# Mutating a nanobody against a Phytophthora START domain protein

Our target is a START domain-containing protein from Phytophthora.

Target sequence: MGPSNDEDWPLPQLLAVGTLEGTLEDVMYGIHTPTAAHVMAKAIVSDDEVVDAQVLQELRGPTIAHPFRFLGLKWLVKSHPPAMGAVVLPRDIVYMEHVGIKSRPDGSKLGHFLIHSVSLSQYPELRRELGLVRARVSSCVLLQQRQGDPSQVDVFMTGRVAAQGRVLDSLALLSTANGLTYF

Starting nanobody, numbered sequentially along the chain: DVQLVESGGGLVQPGGSLRLSCAYSGSDDPIIGADWYRQAPGKERELVAGILFSPDPEADSTNYADSVKGRFTISRDSAKNTVYLQMNSLKPEDTAVYYCNALELDEYGSKTYWGQGTQVTVSS

Here is the predicted structure of the unmutated complex.
């Protein structure tokens, strides 16, 4: 198989492990953003720097049997506060998002929240037109109810961010870590 | 593996029409869209038209290069796993090898696949 158009990224992979209070379903309810309004509401509550969002296309949505299911394409704009006297241009991302709960062969449930940047000819980079820097993101969050503890959810997450502007690597890593810790 | 077969190219006079086809097969995951590119001799490959599939085919999202708007139409037939490029009012400037590029989306990311190309020649 030849390489995909999604080439290797220049930034190191971030890894985070932790726990969240609640049931797996509680956490999945907080993650689930099937509409632009949900994205913006979550951003306000979590003090995330999201300033615009769109669901570009929903490929699979929630059902009665799978209430947290989402597979689709999204667009998101984040602003950044100035860093040590530098103006940082806002970033946009065009990405696939895959959210849901899978049943494992042993009967346990695994929550997942995956983001991966995609290139779509319909949504080109608009740096010169709008002052937006196209970032590329890959993030995988796995969630599982802690065995023997119905009040704790174990979280494993990894992610990478690449931005082609003049964002310093440390700012890109900080922005990625901040995004990964807000479920 | 995904295979793409372009067809429908050929020689046509200015003002004529051609329809290109891009048939895709062998995908384990959904093909969710396709683009047509073209490359004239000595030039860079350029986007001509793109289509992003919707679960409702009437809601497909399309886009076109400025040079072909109003003359070219991209469409698909999901039953045949085929994307089409209808090219009307052809000009000598449309002479190029036309390539189909299909986008496959799985649960972890995306991949694109290229066909081998089909020659379109517009001349008297």
């Amino acid at each position: 198989m030849g390489p995909s158009n999604d080439e290797d990224w220049p930034l190191p992979q971030l890894l985070a492990v932790g726990t969240l209070e609640g049931t797996l379903e509680d956490v999945m309810y907080g993650i689930h953003t099937p509409t632009a309004a949900h994205v913006m509401a979550k951003a306000i509550v979590s003090d995330d720097e999201v300033v615009d969002a769109q669901v570009l296309q929903e490929l699979r949505g929630p059902t009665i049997a799978h209430p947290f299911r989402f597979l689709g394409l999204k667009w998101l704009v984040k602003s950044h506060p100035p860093a040590m006297g530098a103006v940082v241009l806002p970033r946009d991302i065009v990405y696939m998002e895959h959210v849901g709960i899978k049943s494992r062969p042993d009967g346990s449930k695994l929550g997942h929240f995956l983001i991966h940047s995609v290139s779509l000819s319909q949504y080109p980079e608009l740096r010169r037109e709008l002052g937006l820097v196209r970032a590329r993101v890959s993030s995988c969050v796995l969630l599982q109810q802690r065995q023997g503890d119905p009040s704790q959810v174990d979280v494993f997450m990894t992610g990478r961010v690449a931005a082609q502007g003049r964002v310093l690597d440390s700012l890109a890593l900080l922005s990625t870590a901040n995004g990964l810790t807000y479920f | 593996d995904v295979q793409l077969v372009e067809s429908g190219g050929g020689l046509v006079q200015p003002g004529g029409s051609l329809r290109l086809s891009c048939a895709y097969s062998g995908s384990d995951d959904p093909i969710i869209g396709a683009d047509w590119y073209r490359q004239a001799p000595g030039k860079e490959r350029e986007l001509v038209a793109g289509i992003l599939f919707s679960p409702d085919p009437e809601a497909d999202s399309t886009n076109y290069a400025d040079s072909v708007k109003g003359r070219f139409t991209i469409s698909r037939d999901s039953a045949k796993n085929t994307v089409y490029l209808q090219m009307n009012s052809l000009k000598p400037e449309d002479t190029a090898v036309y390539y189909c590029n299909a986008l496959e989306l799985d649960e972890y990311g995306s991949k694109t696949y290229w066909g081998q190309g089909t020659q379109v020649t517009v001349s008297s």

Every structure and change in binding here is a computational prediction, not an experimental observation.

## Glycine 50 to histidine, leucine 103 to isoleucine

We begin in the binder's CDR2, where Gly50 grazes the target's Ser121 and Gln122, and in CDR3, where Leu103 brushes Leu120.

So here's the prediction for this variant: it binds far worse than the starting design, which remains the current lead. No reliable pose emerges. Histidine may crowd the target's loop, but we cannot separate the two mutations.

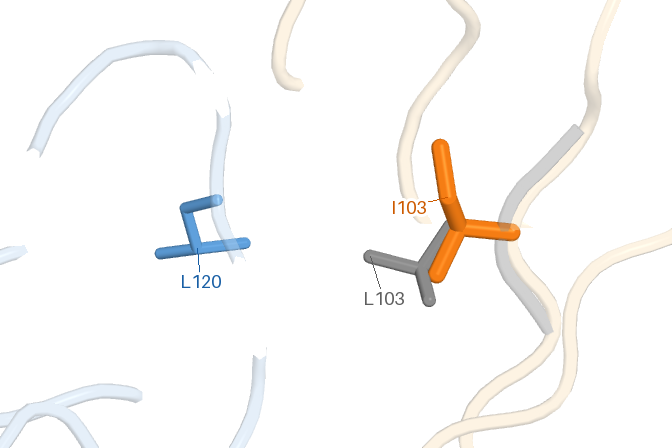
Leucine 103 to isoleucine, laid onto the earlier pose near target Leu120, with the old side chain gray, the new one orange and the target blue. Each close-up shows one of several predicted models, with close polar atoms joined by dashes; the discussion ignores those that don't recur across predictions.

## Alanine 59 to methionine, leucine 103 to glycine, serine 110 to arginine

The binder's Ala59, in CDR2, has no steady partner. In CDR3, Leu103 skims the target's Leu120, and Ser110 skims His116, Ser117 and Val118.

The binder bearing these mutations is predicted to stick far worse than the current lead. Its placement is uncertain. Glycine could loosen CDR3, or arginine could be too bulky here.

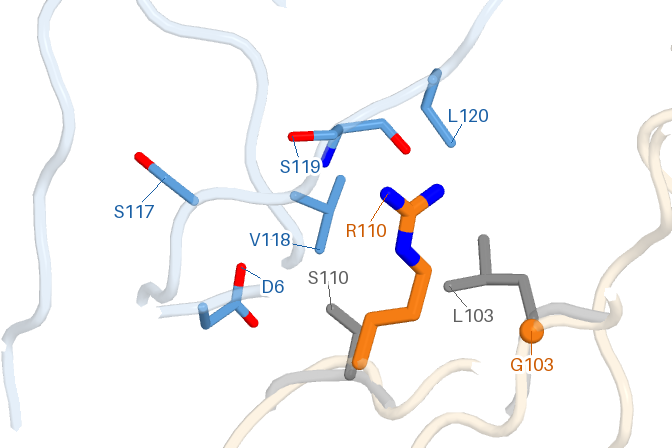
Serine 110 to arginine and leucine 103 to glycine, laid onto the earlier pose near target Asp6 and Ser117 through Leu120.

## Proline 55 to tyrosine, lysine 111 to histidine

The binder's Pro55, in CDR2, rests on the target's Leu59. Lys111, in CDR3, makes no lasting contact.

Against the current lead, the computed outcome is negative for binding. We get no dependable structure, but proline stiffens a loop, so replacing it might cost both shape and a hydrophobic contact.

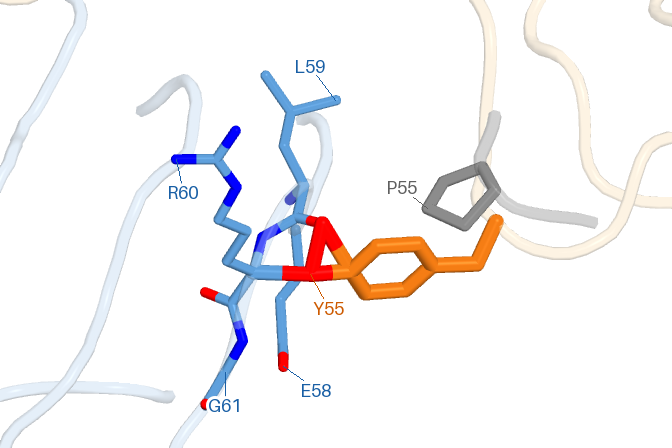
Proline 55 to tyrosine beside target Glu58, Leu59, Arg60 and Gly61.

## Tyrosine 108 to glutamine, lysine 111 to tryptophan

Both positions lie in CDR3. Tyr108 leans on the target's Leu114, while Lys111 is free of the target.

After these mutations, the modelled binder holds on about as tightly as the current lead, so neither is kept. Gln108 only grazes Leu114. Trp111 meets the target's Pro3 and Asn5, and the binder's Tyr113 also reaches Pro3. Perhaps gains and losses cancel, or perhaps neither site matters much.

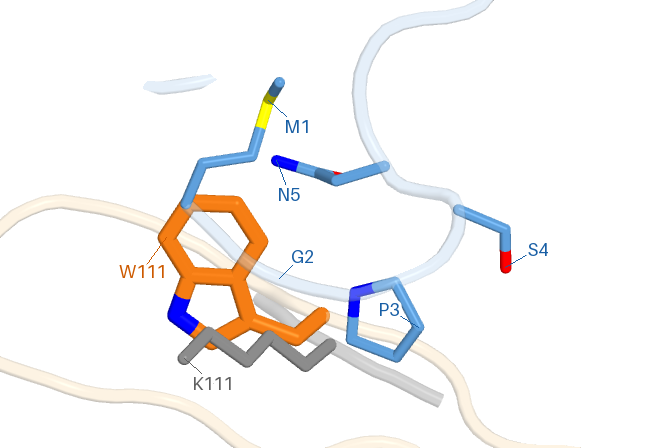
Lysine 111 to tryptophan beside target Met1 through Asn5.

## Aspartate 35 to asparagine, tyrosine 108 to serine

The binder's Asp35, in CDR1, hydrogen-bonds to the target's Ser121. Tyr108 lies against Leu114.

So here's what is predicted: this variant binds far worse. It has no trustworthy pose. The previous trial tolerated losing the tyrosine, so suspicion leans toward position 35, where a neutral amide would accept a serine's hydrogen bond less strongly than a carboxylate.

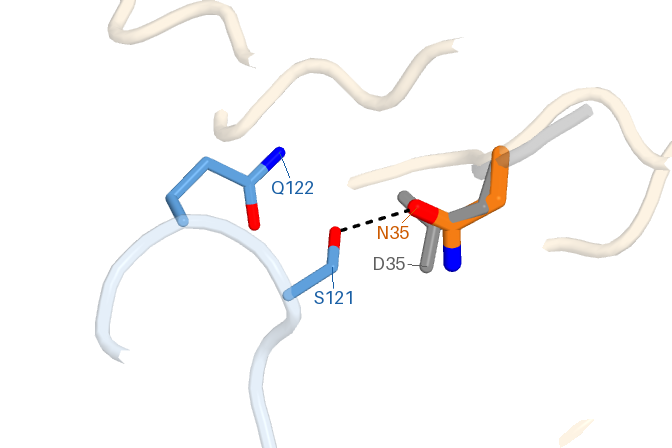
Aspartate 35 to asparagine near target Ser121 and Gln122.

## Aspartate 35 to serine, isoleucine 51 to threonine, glutamate 107 to aspartate

Besides Asp35 and its bond to Ser121, this trial changes Ile51 in CDR2, which brushes the target's Gln122. In CDR3, Glu107 rests on the target's His98 and forms a salt bridge with Lys102.

This binder is expected to stick far worse than the current lead, and its position is unresolved. Both replacements of Asp35 have now accompanied large losses, which suggests that it matters, though neither is tested alone.

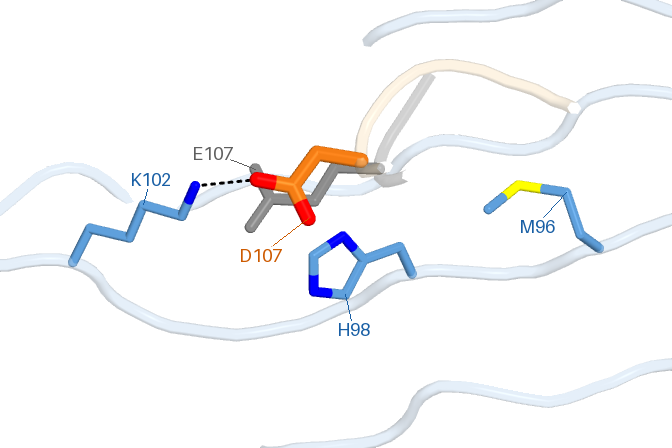
Glutamate 107 to aspartate near target Met96, His98 and Lys102.

## Leucine 105 to isoleucine

Now we have a single mutation in CDR3, where Leu105 sits against the target's Met96.

Compared with the current lead, the computed outcome is flat, and leucine stays. Ile105 also sits against Met96. The two side chains match in size and hydrophobicity, and apparently serve equally well in this setting.

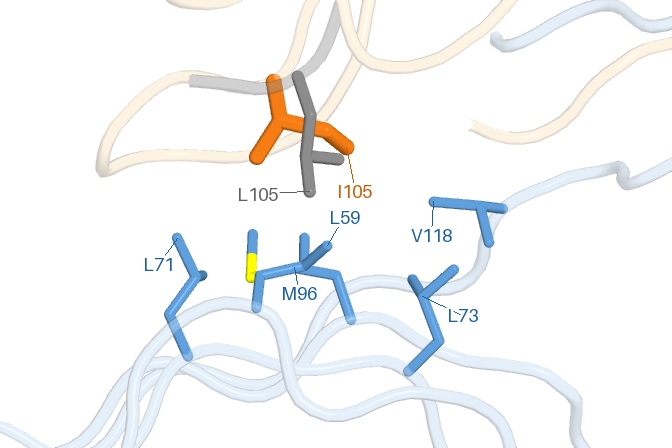
Leucine 105 to isoleucine among target Leu59, Leu71, Leu73, Met96 and Val118.

## Leucine 105 to tyrosine, tyrosine 108 to valine, threonine 112 to glycine

All three are in CDR3. Leu105 contacts the target's Met96, Tyr108 contacts Leu114, and Thr112 has no regular partner.

After these mutations, the binder is predicted to hold on more loosely than the current lead. No convincing arrangement appears. Tyrosine may be too large at 105, though either other mutation could contribute.

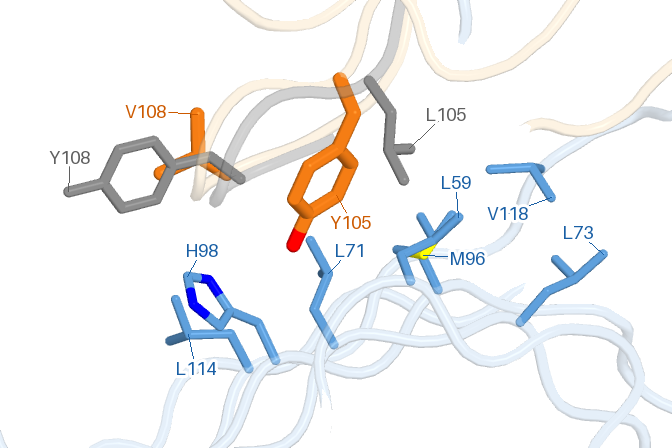
Leucine 105 to tyrosine and tyrosine 108 to valine, with target residues including Leu71, Met96 and Leu114.

## Leucine 52 to histidine

The binder's Leu52, in CDR2, nestles against the target's Gln57, Leu73 and Leu120.

Here the prediction is that the variant binds far worse. The complex cannot be placed with confidence, and this time one mutation is responsible. A flat, polar ring probably suits those target leucines poorly.

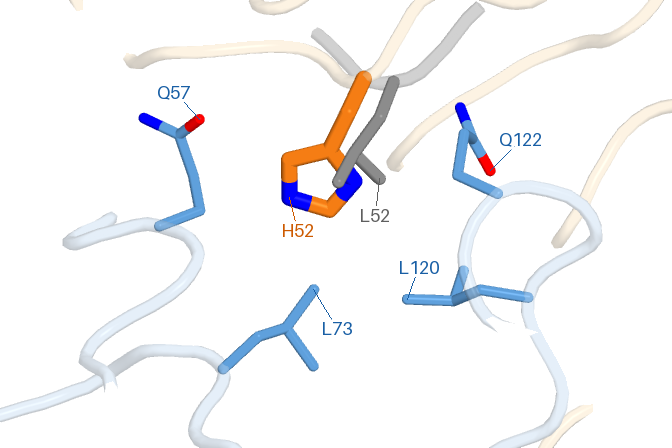
Leucine 52 to histidine among target Gln57, Leu73, Leu120 and Gln122.

## Serine 54 to glutamine, serine 110 to proline

The binder's Ser54, in CDR2, just reaches the target's Gln57. Ser110 lightly touches His116, Ser117 and Val118.

The binder bearing this pair is predicted to stick better, and it becomes the current lead. Gln54 hydrogen-bonds to the backbone of the target's Leu56, and Pro110 settles onto Met96, His116 and Val118. Elsewhere, the binder's Pro30 meets Leu59 and its Leu103 meets Val118, while Leu52 leaves Gln57. Glutamine's reach and proline's rigid, nonpolar ring could both help.

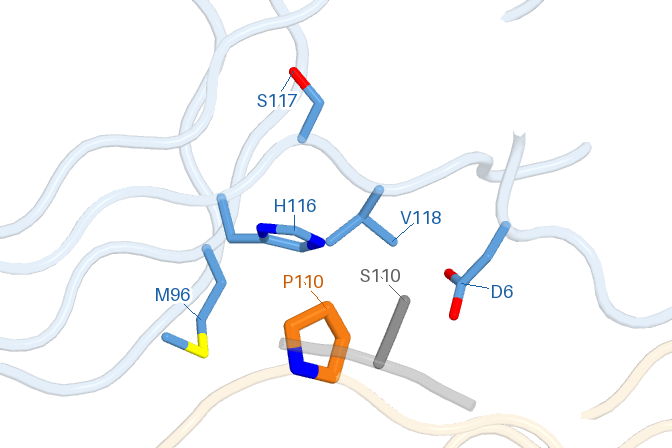
Serine 110 to proline near target Asp6, Met96, His116, Ser117 and Val118.

## Leucine 105 to tryptophan, threonine 112 to asparagine

In the current lead, Leu105 is surrounded by the target's Leu59, Leu71, Leu73 and Met96. Thr112 still has no steady contact.

Against that lead, the computed outcome is strongly negative, with no credible pose. As with tyrosine, a large ring at 105 may overfill the patch, although the mutation again has company.

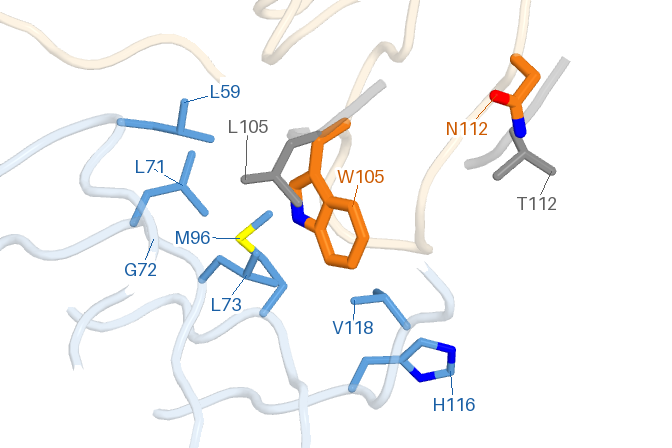
Leucine 105 to tryptophan and threonine 112 to asparagine, with target residues including Leu59, Leu71, Leu73 and Met96.

## Leucine 105 to isoleucine, with Gln54 and Pro110 present

We return to this swap, with Leu105 now touching the target's three strand leucines as well as Met96.

After the mutation, the modelled binder holds on more tightly, and it becomes the current lead. Ile105 keeps Leu59, Leu71 and Met96 but drops Leu73. Pro30 leaves Leu59, Pro110 leaves Met96, and Gln54 loses its hydrogen bond, so the contacts don't explain the gain. Since this swap was neutral earlier, its value seems to depend on the surrounding residues.

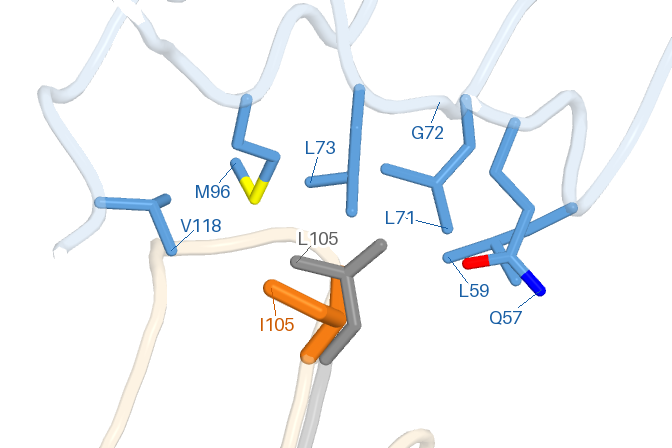
Leucine 105 to isoleucine, with target residues including Gln57, Leu59, Leu71, Leu73 and Met96.

## Isoleucine 32 to valine, glutamate 107 to aspartate

The binder's Ile32, in CDR1, lies on the target's Leu59 and Leu73. Glu107 pairs with Lys102, rests on His98 and makes a backbone hydrogen bond to that histidine.

So here's the prediction: this variant binds better, and it takes over as the current lead. Val32 touches Gln57 and Leu59 and makes a backbone hydrogen bond to Gln57. Asp107 keeps its His98 contacts but switches its salt bridge to Arg60. Gln54 regains its bond, and Ile105 reaches Leu73.

The shorter side chains may allow closer seating, though we cannot divide the credit. Asp107 also appeared in an earlier large loss, so the accompanying mutations were probably responsible there.

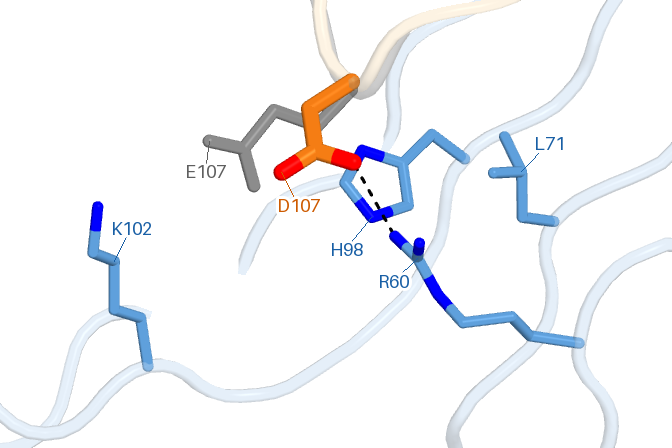
Glutamate 107 to aspartate near target Arg60, Leu71, His98 and Lys102.

## Valine 32 to glycine, tyrosine 108 to leucine, proline 110 to glutamine

The binder's Val32 engages the target's Gln57 and Leu59. Tyr108 now only skims Met96, Lys102 and Leu114, and Pro110 covers His116 and Val118.

This binder is predicted to stick far worse than the current lead. Gly32 keeps the backbone bond but loses its packing, and Leu108 merely brushes Met96 and His116. Gln110 retains Val118 and hydrogen-bonds to the Ser119 backbone. The binder's Leu103 loses Val118 and Ile105 loses Met96, while Pro30 gains Leu59 and Arg60 and Leu52 regains Gln57. The lost nonpolar packing plausibly outweighs these additions.

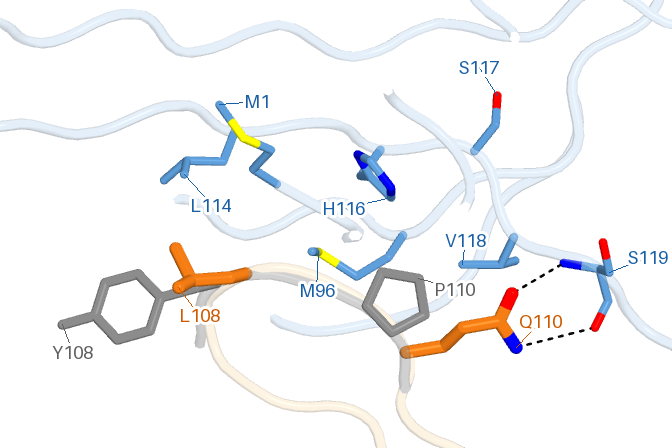
Proline 110 to glutamine and tyrosine 108 to leucine, with target residues including Met96, Leu114, His116, Val118 and Ser119.

## Glycine 50 to alanine, aspartate 107 to asparagine

The binder's Gly50 sits lightly against the target's Ser121 and Gln122. Asp107 holds Arg60 by a salt bridge and contacts His98.

Relative to the current lead, the computed outcome is strongly negative. Asn107 keeps His98, but its salt bridge becomes a neutral hydrogen bond. Ala50 presses on Ser121 and Gln122, and the binder's Tyr37 and Ile51 gain hydrogen bonds to them, respectively. Meanwhile, framework Asn63 loses its bonds to both side chains and its packing on Ser121. The missing charge, a methyl group disturbing this network, or both could explain the loss.

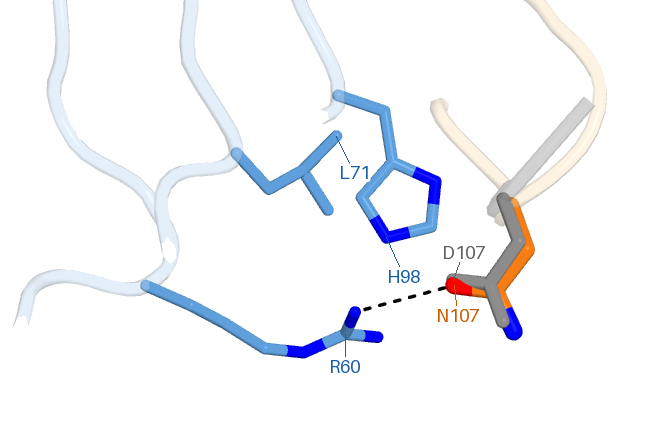
Aspartate 107 to asparagine near target Arg60, Leu71 and His98.

## Alanine 34 to valine, proline 57 to glycine, aspartate 106 to threonine

The binder's Ala34, in CDR1, and Pro57, in CDR2, have no stable target contacts. Asp106, in CDR3, grazes the target's Leu71 and Met96.

After these mutations, the binder is predicted to hold on more tightly, and it becomes the current lead. Val34 and Gly57 remain off the target, and Thr106 grazes the same residues. Pro30 regains Leu59 and Pro110 regains Met96, while Val32 leaves Gln57 and Gln54 loses its bond. The contacts offer no clear explanation, so the effect may be indirect, through loop shape.

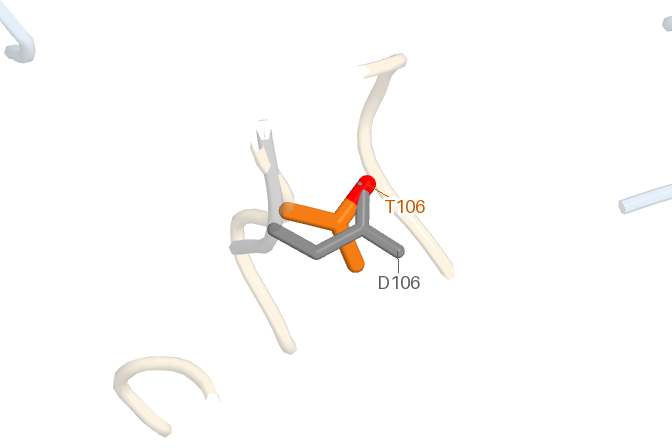
Aspartate 106 to threonine, with no target residue close enough to be drawn.

## The resulting design

That last variant is the best overall, with a confidently modelled interface and far better predicted binding than the start. It carries Val32, Val34, Gln54, Gly57, Ile105, Thr106, Asp107 and Pro110.

Final sequence: DVQLVESGGGLVQPGGSLRLSCAYSGSDDPIVGVDWYRQAPGKERELVAGILFQPDGEADSTNYADSVKGRFTISRDSAKNTVYLQMNSLKPEDTAVYYCNALEITDYGPKTYWGQGTQVTVSS

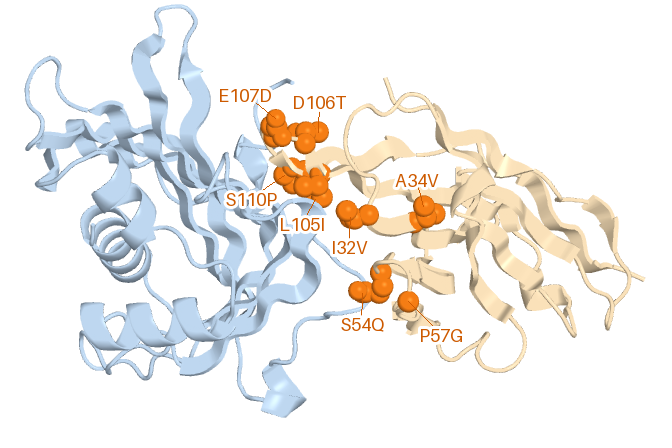
The final complex, with the target pale blue, the binder pale orange and side chains that differ from the start as orange spheres.

## What this target wants

The predictions favor compact, nonpolar side chains against the target's strands. The binder's Ile105 covers Leu59, Leu71, Leu73 and Met96, with Pro30 and Val32 also on Leu59, and Pro110 on Met96, His116 and Val118. Beside that patch, they favor an acid at binder position 107, with aspartate pairing with the target's Arg60 and resting on His98.

At the target's loop, they favor keeping the binder's Leu52 against Leu120 and Gln122, Leu47 against Ser121, and the hydrogen bonds from Asp35 and Asn63 to Ser121. The binder's Asn63 and the backbone of Gly50 also hold Gln122, while the backbone of Phe53 holds Gln57.

The clearest thing to avoid is histidine at binder position 52. With less certainty, because these mutations come in groups, the predictions disfavor large rings at 105, any side chain at 50, glycine at 32, long polar residues at 110, and removing the charge at 35 or 107.